Engineer: The target is a DUF1292 domain-containing protein from Bacillota: MEFSKVATEMNTRIENGEQETVEIELDHGEIVNCAIMIVLTVNDKDYIVLLPLDKNGQNHDGNVWFYEFIWDGSDKEPELGYISDDAEYEAVSEAFDLYLDDVEFDELVELPEEGLDGEE

The starting antibody Fv is: VH: QVQLVQSGAEMKKPGSSVKVSCKASGGGFNRHRIDWVRQAPGQGLEWMGGINTRRGKIKYAEKFQGRLTITADRATNTAYMELSSLRFEDTAIYYCARLQRKRSSLYKEQYWGQGTLVTVSS VL: DIVMTQSPLSLPVTPGEPASISCRSNQSINHPLIGYNFNWYLQRPGQSPQVLIYFVFIQAPGVPDRFSGSGSGTDFTLKISRVEAEDVGVYYCMQRTRRERTFGPGTKVDIK

The predicted pose of the binder on its target:
Amino acid sequence: MEFSKVATEMNTRIENGEQETVEIELDHGEIVNCAIMIVLTVNDKDYIVLLPLDKNGQNHDGNVWFYEFIWDGSDKEPELGYISDDAEYEAVSEAFDLYLDDVEFDELVELPEEGLDGEE
Amino acid sequence: QVQLVQSGAEMKKPGSSVKVSCKASGGGFNRHRIDWVRQAPGQGLEWMGGINTRRGKIKYAEKFQGRLTITADRATNTAYMELSSLRFEDTAIYYCARLQRKRSSLYKEQYWGQGTLVTVSS
Amino acid sequence: DIVMTQSPLSLPVTPGEPASISCRSNQSINHPLIGYNFNWYLQRPGQSPQVLIYFVFIQAPGVPDRFSGSGSGTDFTLKISRVEAEDVGVYYCMQRTRRERTFGPGTKVDIK
Repeated sequence: MEFSKVATEMNTRIENGEQETVEIELDHGEIVNCAIMIVLTVNDKDYIVLLPLDKNGQNHDGNVWFYEFIWDGSDKEPELGYISDDAEYEAVSEAFDLYLDDVEFDELVELPEEGLDGEE
Repeated sequence: QVQLVQSGAEMKKPGSSVKVSCKASGGGFNRHRIDWVRQAPGQGLEWMGGINTRRGKIKYAEKFQGRLTITADRATNTAYMELSSLRFEDTAIYYCARLQRKRSSLYKEQYWGQGTLVTVSS
Repeated sequence: DIVMTQSPLSLPVTPGEPASISCRSNQSINHPLIGYNFNWYLQRPGQSPQVLIYFVFIQAPGVPDRFSGSGSGTDFTLKISRVEAEDVGVYYCMQRTRRERTFGPGTKVDIK
């Protein structure tokens, strides 16, 4: 997966703990605190992946939310947009599923750098 | 409903090889992710390796590196494992398990084959 | 390598009473992106393993509400609120988050 420059910058901040959560206001006024997981680039647009949290900071069903991620890399706060097009939403969902599968698979056994073939 | 059907039981001599198949039935492979797990008589479960056929990547547990070969055939929705240089302690039930991520979720559902008994004896 | 241990290894139970199984890893299995990809499995006599609990506490489809999971870090627990005769078998924990997938040694649950 190729990430935009903006997505790469935000993901670095997320990995460094500089951006951890964001609050989302739902249509009926409820405020949901969300962990920020990653910013993805899909079809030349950026999307933020959020994990909604309960009052204890936990998520119990594993389901994530997707929003359009609009940021120019400046000091201004990013804007989050609703994804109204179903085909766009599905493309983002598939990209996220594939990315997670790859991350999980890559975390499986790594060959020892020092010992596999007798090299240091 | 997804169902994984494995090839039948095998009787093998030490030093030989065994190839076990695992075919999806009643549904397609989702991204062709298959894990192989074995269970020796009276023992617990042991992960052997897995294949991500979408990316062309295969991972083996260190214990099986060099003896285990995992492959997949997308045309037939079938995964294979081949274990060479068989020993008596390789007597076990060999399972395949298919991993399928739920949409927009952190979780994967798992579907298990019925198991294939491989007996290694003189 | 991540080593999973279970306690007890053998658990005789009386139908209608609660049961509890512990699983421990030798190091944290938390993944920064994935979280705790930690499952519980039941293998009934003569059957393939089946998943009971995903991600520490999420019940797999069709699993009765009497099964629940909890834990974090290195310590995880499976509870059965009221044991039934159909619950006999070997219970395994397994981590999928880091390095090799590793199973615990199993806890054999039998009726007294």

Where does it sit?

Analyst: Along an acidic helical stretch of the target, Asp86 to Phe105, beside hydrophobic strand residues and the loop around Gly62. All structures and binding changes here are computed, not measured. HC and LC mark the antibody's heavy and light chains, each numbered sequentially; unmarked residues are the target's.

Engineer: Take LC Arg101 to Asn, in CDR-L3. The arginine rests against Leu108. Is this variant a stronger or weaker binder than the start?

Analyst: Stronger, the prediction says, so it becomes the parent. Asparagine makes no lasting contact, but the antibody repositions: HC Asn52 hydrogen-bonds to Asp101 and HC Arg55 meets Leu98, while HC Ser104 loses contacts. The benefit may come from that resettling.

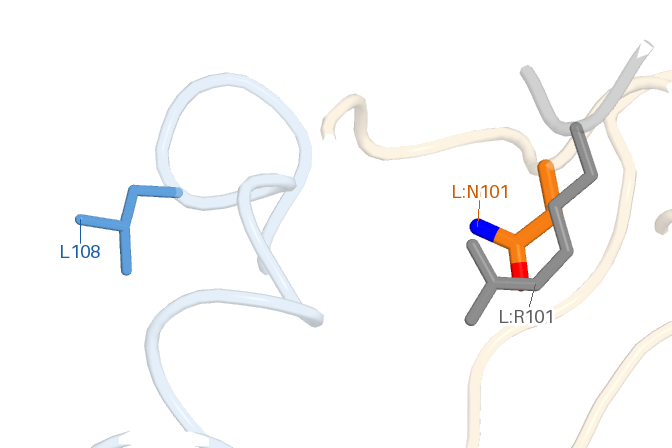
LC Arg101 to Asn near Leu108, with the old side chain gray, the new one orange and target residues blue. The close-ups each come from a single predicted structure, whose polar contacts are dashed; the description keeps to bonds found in a majority of the models.

Engineer: HC Arg31, in CDR-H1, forms a salt bridge with Glu94. Would HC Arg31 to Lys disrupt binding?

Analyst: No, predicted binding looks undisturbed, and the parent stays. Lysine holds no steady contact, which suggests that bridge contributes little.

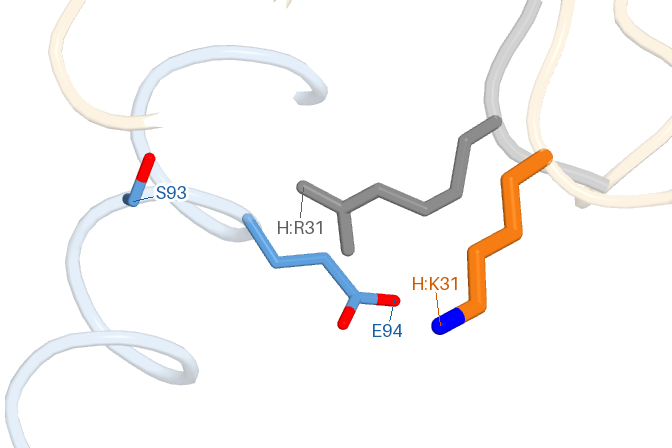
HC Arg31 to Lys, with Ser93 and Glu94.

Engineer: In CDR-H3, HC Ser105 only grazes Gly62, Val64 and Phe96. Is HC Ser105 to Phe going to bind worse?

Analyst: Yes, it models worse. The ring lies against Met37, Leu51 and Gly62, but the pose moves and HC Ser104 loses its hydrogen bonds to Val64 and Tyr89. Reaching that hydrophobic patch probably pulls the loop out of place.

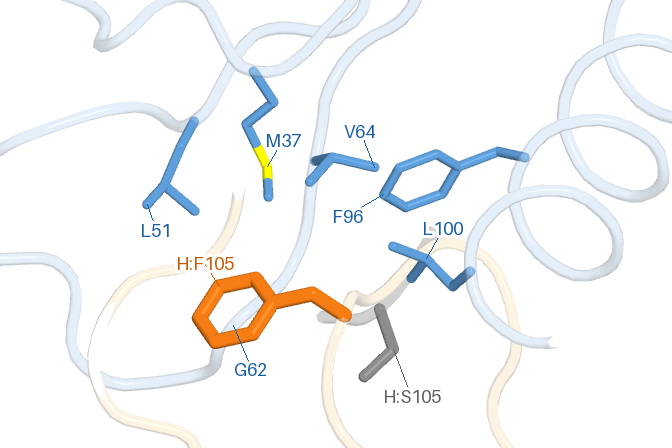
HC Ser105 to Phe near Met37, Leu51 and Gly62, with the old binder laid onto the new pose.

Engineer: HC Lys57, in CDR-H2, leans on Phe105. Does HC Lys57 to Arg give a stronger or weaker binder?

Analyst: Neither; the prediction is equivalent, so lysine stays. Arginine keeps Phe105 and adds salt bridges to Asp102 and Asp106, which may be too exposed to water to add much.

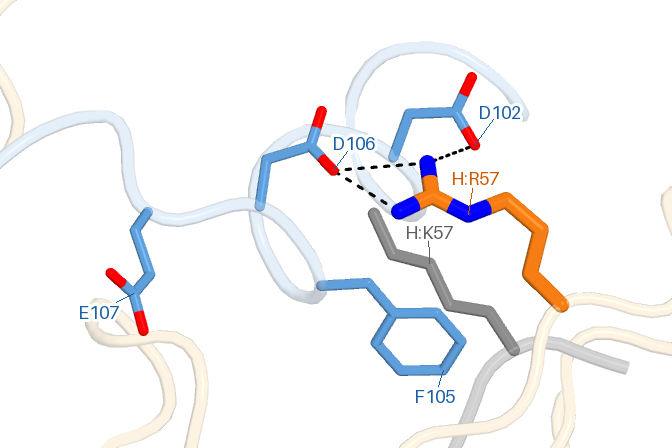
HC Lys57 to Arg, with Asp102, Phe105 and Asp106.

Engineer: Would HC Arg101 to Tyr disrupt binding? This CDR-H3 arginine touches Leu100 and pairs with Asp97 and Asp101.

Analyst: No, it enhances predicted binding and is carried forward. Tyrosine lies along Ser93, Glu94 and Asp97 and hydrogen-bonds to Glu90 and Ser93, while HC Lys108 takes over pairing with Asp97. A flat ring with a polar tip seems to fit this helix face better than a flexible charge.

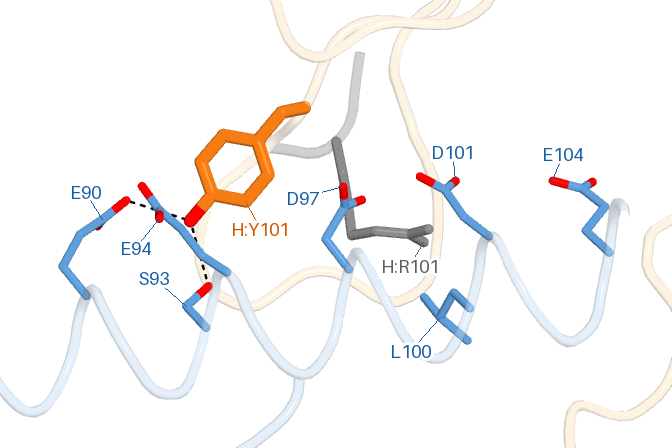
HC Arg101 to Tyr, with Glu90, Ser93, Glu94, Asp97 and Asp101.

Engineer: Now HC Asn52 to Leu with HC Ser104 to Gly. The asparagine bonds to Asp101 and touches Phe105; the serine bonds to Val64, Tyr89 and Ser93. Will this bind worse?

Analyst: Yes, the prediction is worse. Leucine touches the same residues but cannot hydrogen-bond to Asp101, and glycine keeps only the backbone bonds, losing Tyr89. The pose shifts, breaking HC Tyr101's hydrogen bonds. Either mutation could be responsible.

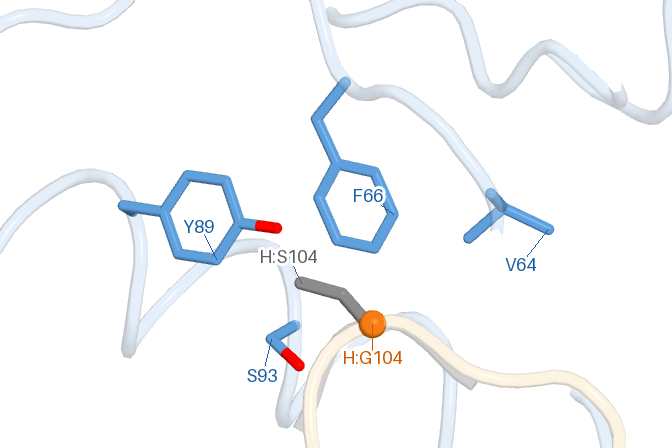
HC Ser104 to Gly, with Val64, Tyr89 and Ser93.

Engineer: LC Ile34, in CDR-L1, sits against Leu100. Is LC Ile34 to Phe stronger or weaker than the parent?

Analyst: Much weaker, as modelled. Phenylalanine reaches Met37 as well, but the antibody moves and HC Tyr101 lets go of Glu90 and Ser93. The ring is probably too bulky here.

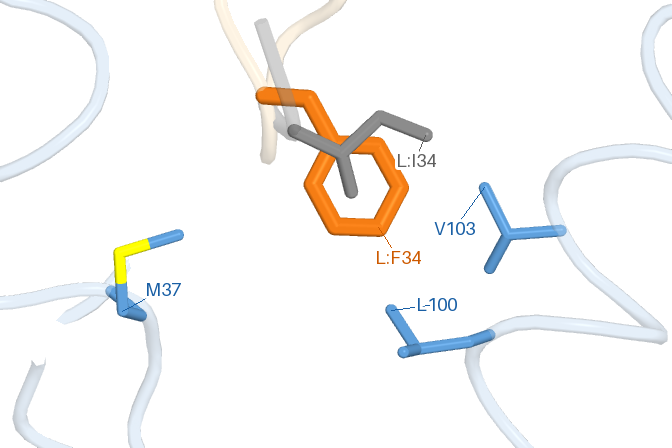
LC Ile34 to Phe, with Met37, Leu100 and Val103.

Engineer: HC Arg103 bridges Asp86 and Glu90 and rests on Tyr89; LC Asn37 hydrogen-bonds to Glu104. Would HC Arg103 to Val plus LC Asn37 to Ser disrupt binding?

Analyst: Yes, predicted binding is badly disrupted. Valine keeps only Tyr89, serine has no stable partner, and HC Tyr101 loses its hydrogen bonds as the pose changes. Giving up polar contacts at both ends of the helix likely matters, though the mutations' shares are unknown.

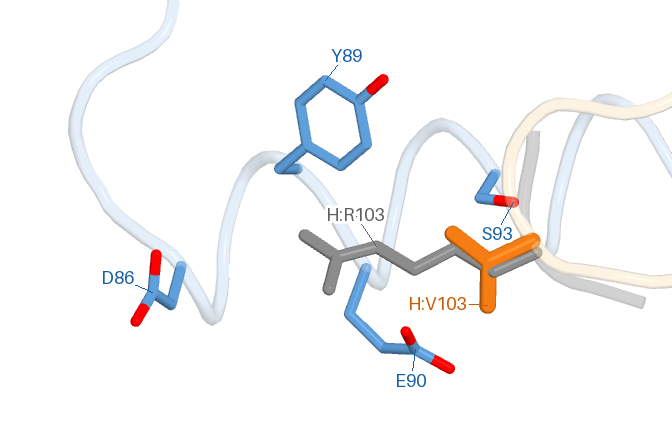
HC Arg103 to Val, with Asp86, Tyr89 and Glu90.

Engineer: Consider HC Asn52 to Ser with HC Ser105 to Lys. The asparagine holds Asp101 and Phe105, while the serine just brushes Gly62, Val64, Phe96 and Leu100. Is this going to bind worse?

Analyst: No, it is predicted to bind better and becomes the parent. HC Ser52 preserves both contacts, and HC Lys105 hydrogen-bonds to Asn63 and the Asp61 backbone. Unlike phenylalanine, lysine engages the polar loop without moving the pose. That plausibly helps, but neither mutation is isolated.

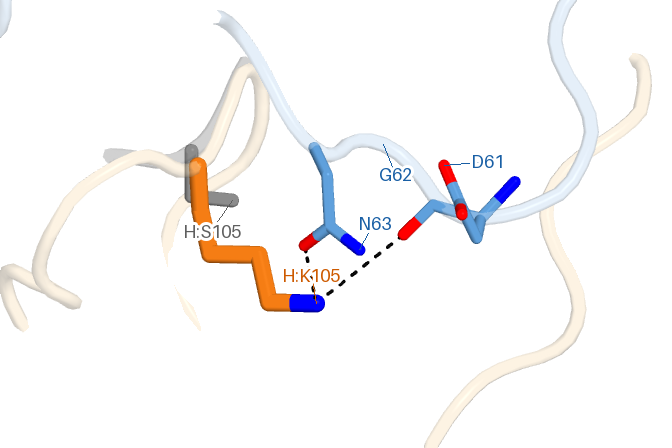
HC Ser105 to Lys, with Asp61, Gly62 and Asn63.

Engineer: What about HC Ser104 to Tyr with LC Phe57 to His? The serine bonds to Val64, Tyr89 and Ser93; the CDR-L2 phenylalanine contacts Gln58 and His60. Stronger or weaker?

Analyst: Neither, by the prediction, so the parent stands. Tyrosine keeps the backbone bonds and packs against Tyr89 and Ser93. Histidine keeps Gln58 and a backbone bond to His60. HC Arg103 loses Asp86 and Tyr89, and HC Tyr101 its Glu90 bond, so gains and losses may cancel.

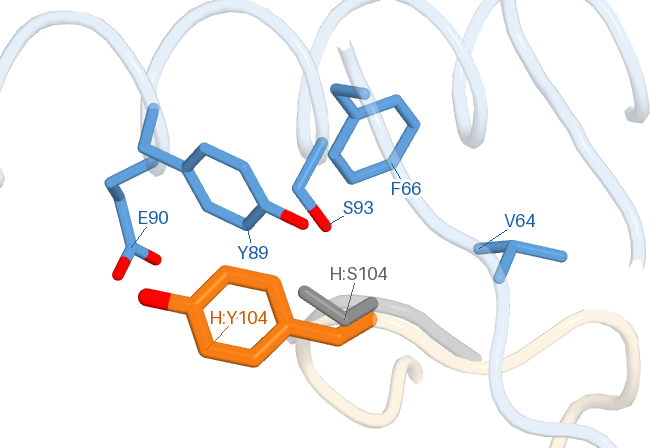
HC Ser104 to Tyr, with Val64, Tyr89 and Ser93.

Engineer: HC Leu106 nestles against Met37, Leu51 and Gly62, and bonds to the Gly62 backbone. Would HC Leu106 to Glu disrupt binding?

Analyst: Yes, severely in the prediction. Glutamate keeps none of those contacts, the pose shifts, and HC Tyr101's hydrogen bonds go. A carboxylate presumably suits neither the hydrophobic patch nor its acidic surroundings.

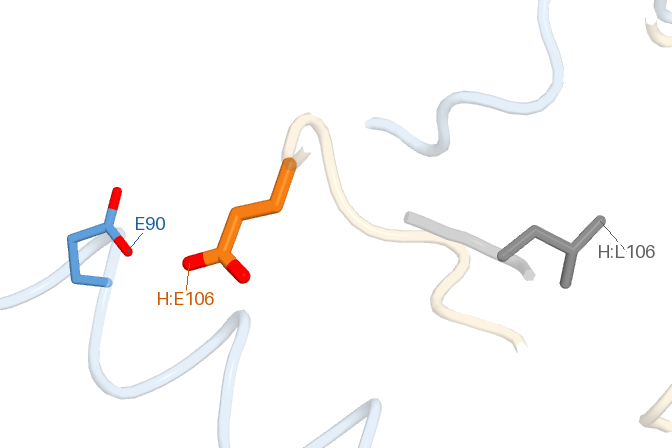
HC Leu106 to Glu, with Glu90 drawn and the old binder laid onto the new pose.

Engineer: Take HC Arg55 to Lys with LC Asn30 to Trp. The arginine lies on Leu98 and pairs with Asp102; the asparagine has no regular contact. Will this bind worse?

Analyst: No, about equally as computed, and neither is kept. Lysine reproduces both contacts and tryptophan finds no steady partner. HC Ser52's bond to Asp101 and LC Ile34's contact with Met37 lapse at no apparent net cost.

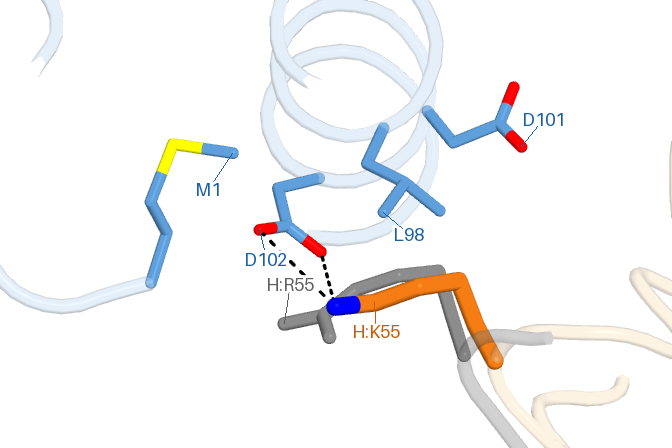
HC Arg55 to Lys, with Leu98, Asp101 and Asp102.

Engineer: Is HC Ser104 to Met stronger or weaker? The serine still bonds to Val64, Tyr89 and Ser93.

Analyst: Weaker, in the prediction. Methionine keeps the backbone bonds and touches Phe66 and Tyr89, but loses the Tyr89 hydrogen bond, and HC Arg103 comes off that ring. The tyrosine variant shares those losses without a drop, though with a second mutation, so the contacts don't fully explain this.

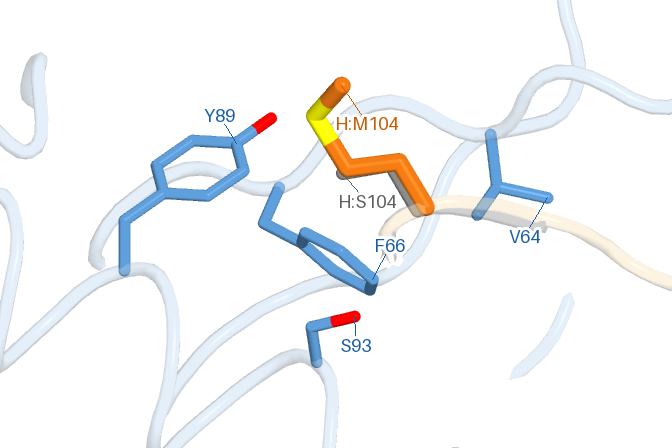
HC Ser104 to Met, with Val64, Phe66 and Tyr89.

Engineer: Would HC Arg55 to Lys alone disrupt binding, given the arginine's hold on Leu98 and Asp102?

Analyst: No, modelled binding looks undisturbed, and arginine stays. Lysine makes both contacts, so either long, positive side chain appears to serve.

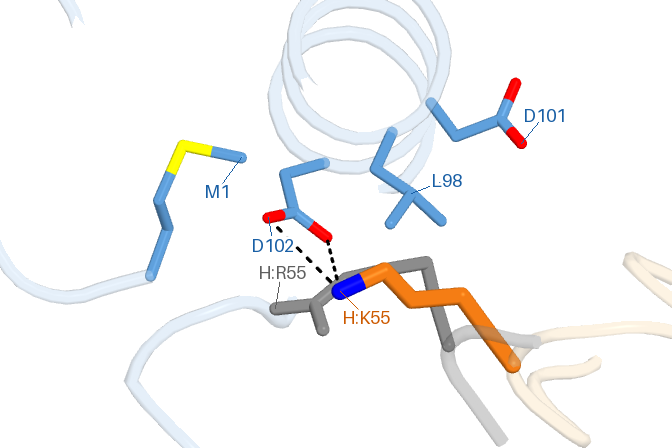
HC Arg55 to Lys on its own, with Leu98 and Asp102.

Engineer: Which design comes out best?

Analyst: The one with LC Arg101 to Asn, HC Arg101 to Tyr, HC Asn52 to Ser and HC Ser105 to Lys, predicted to bind far better than the start: VH: QVQLVQSGAEMKKPGSSVKVSCKASGGGFNRHRIDWVRQAPGQGLEWMGGISTRRGKIKYAEKFQGRLTITADRATNTAYMELSSLRFEDTAIYYCARLQYKRSKLYKEQYWGQGTLVTVSS VL: DIVMTQSPLSLPVTPGEPASISCRSNQSINHPLIGYNFNWYLQRPGQSPQVLIYFVFIQAPGVPDRFSGSGSGTDFTLKISRVEAEDVGVYYCMQRTRRENTFGPGTKVDIK

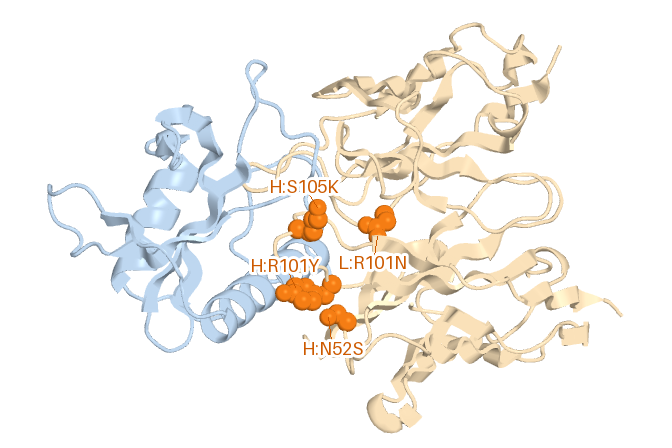
The whole final complex, with the target pale blue, the binder pale orange and the mutated side chains as orange spheres.

Engineer: What does this target want from a binder?

Analyst: The predictions favor a hydrophobic anchor, HC Leu106, on Met37 and Leu51, and HC Tyr101 lying along the helix and bonding to Glu90 and Ser93. Positive side chains at HC 55, 103 and 108 meet the helix's acids, though extra salt bridges need not help. Favored too are serine at HC 104, serine at HC 52 together with lysine at HC 105, and asparagine at LC 101, which bonds to Glu104 in the final model.

The predictions disfavor an acid at HC 106, phenylalanine at LC 34 or HC 105, methionine at HC 104, and stripping polar contacts from HC 52 and 104 together, or from HC 103 and LC 37 together. Added hydrophobic contact is a poor trade when it unseats CDR-H3's hydrogen bonds.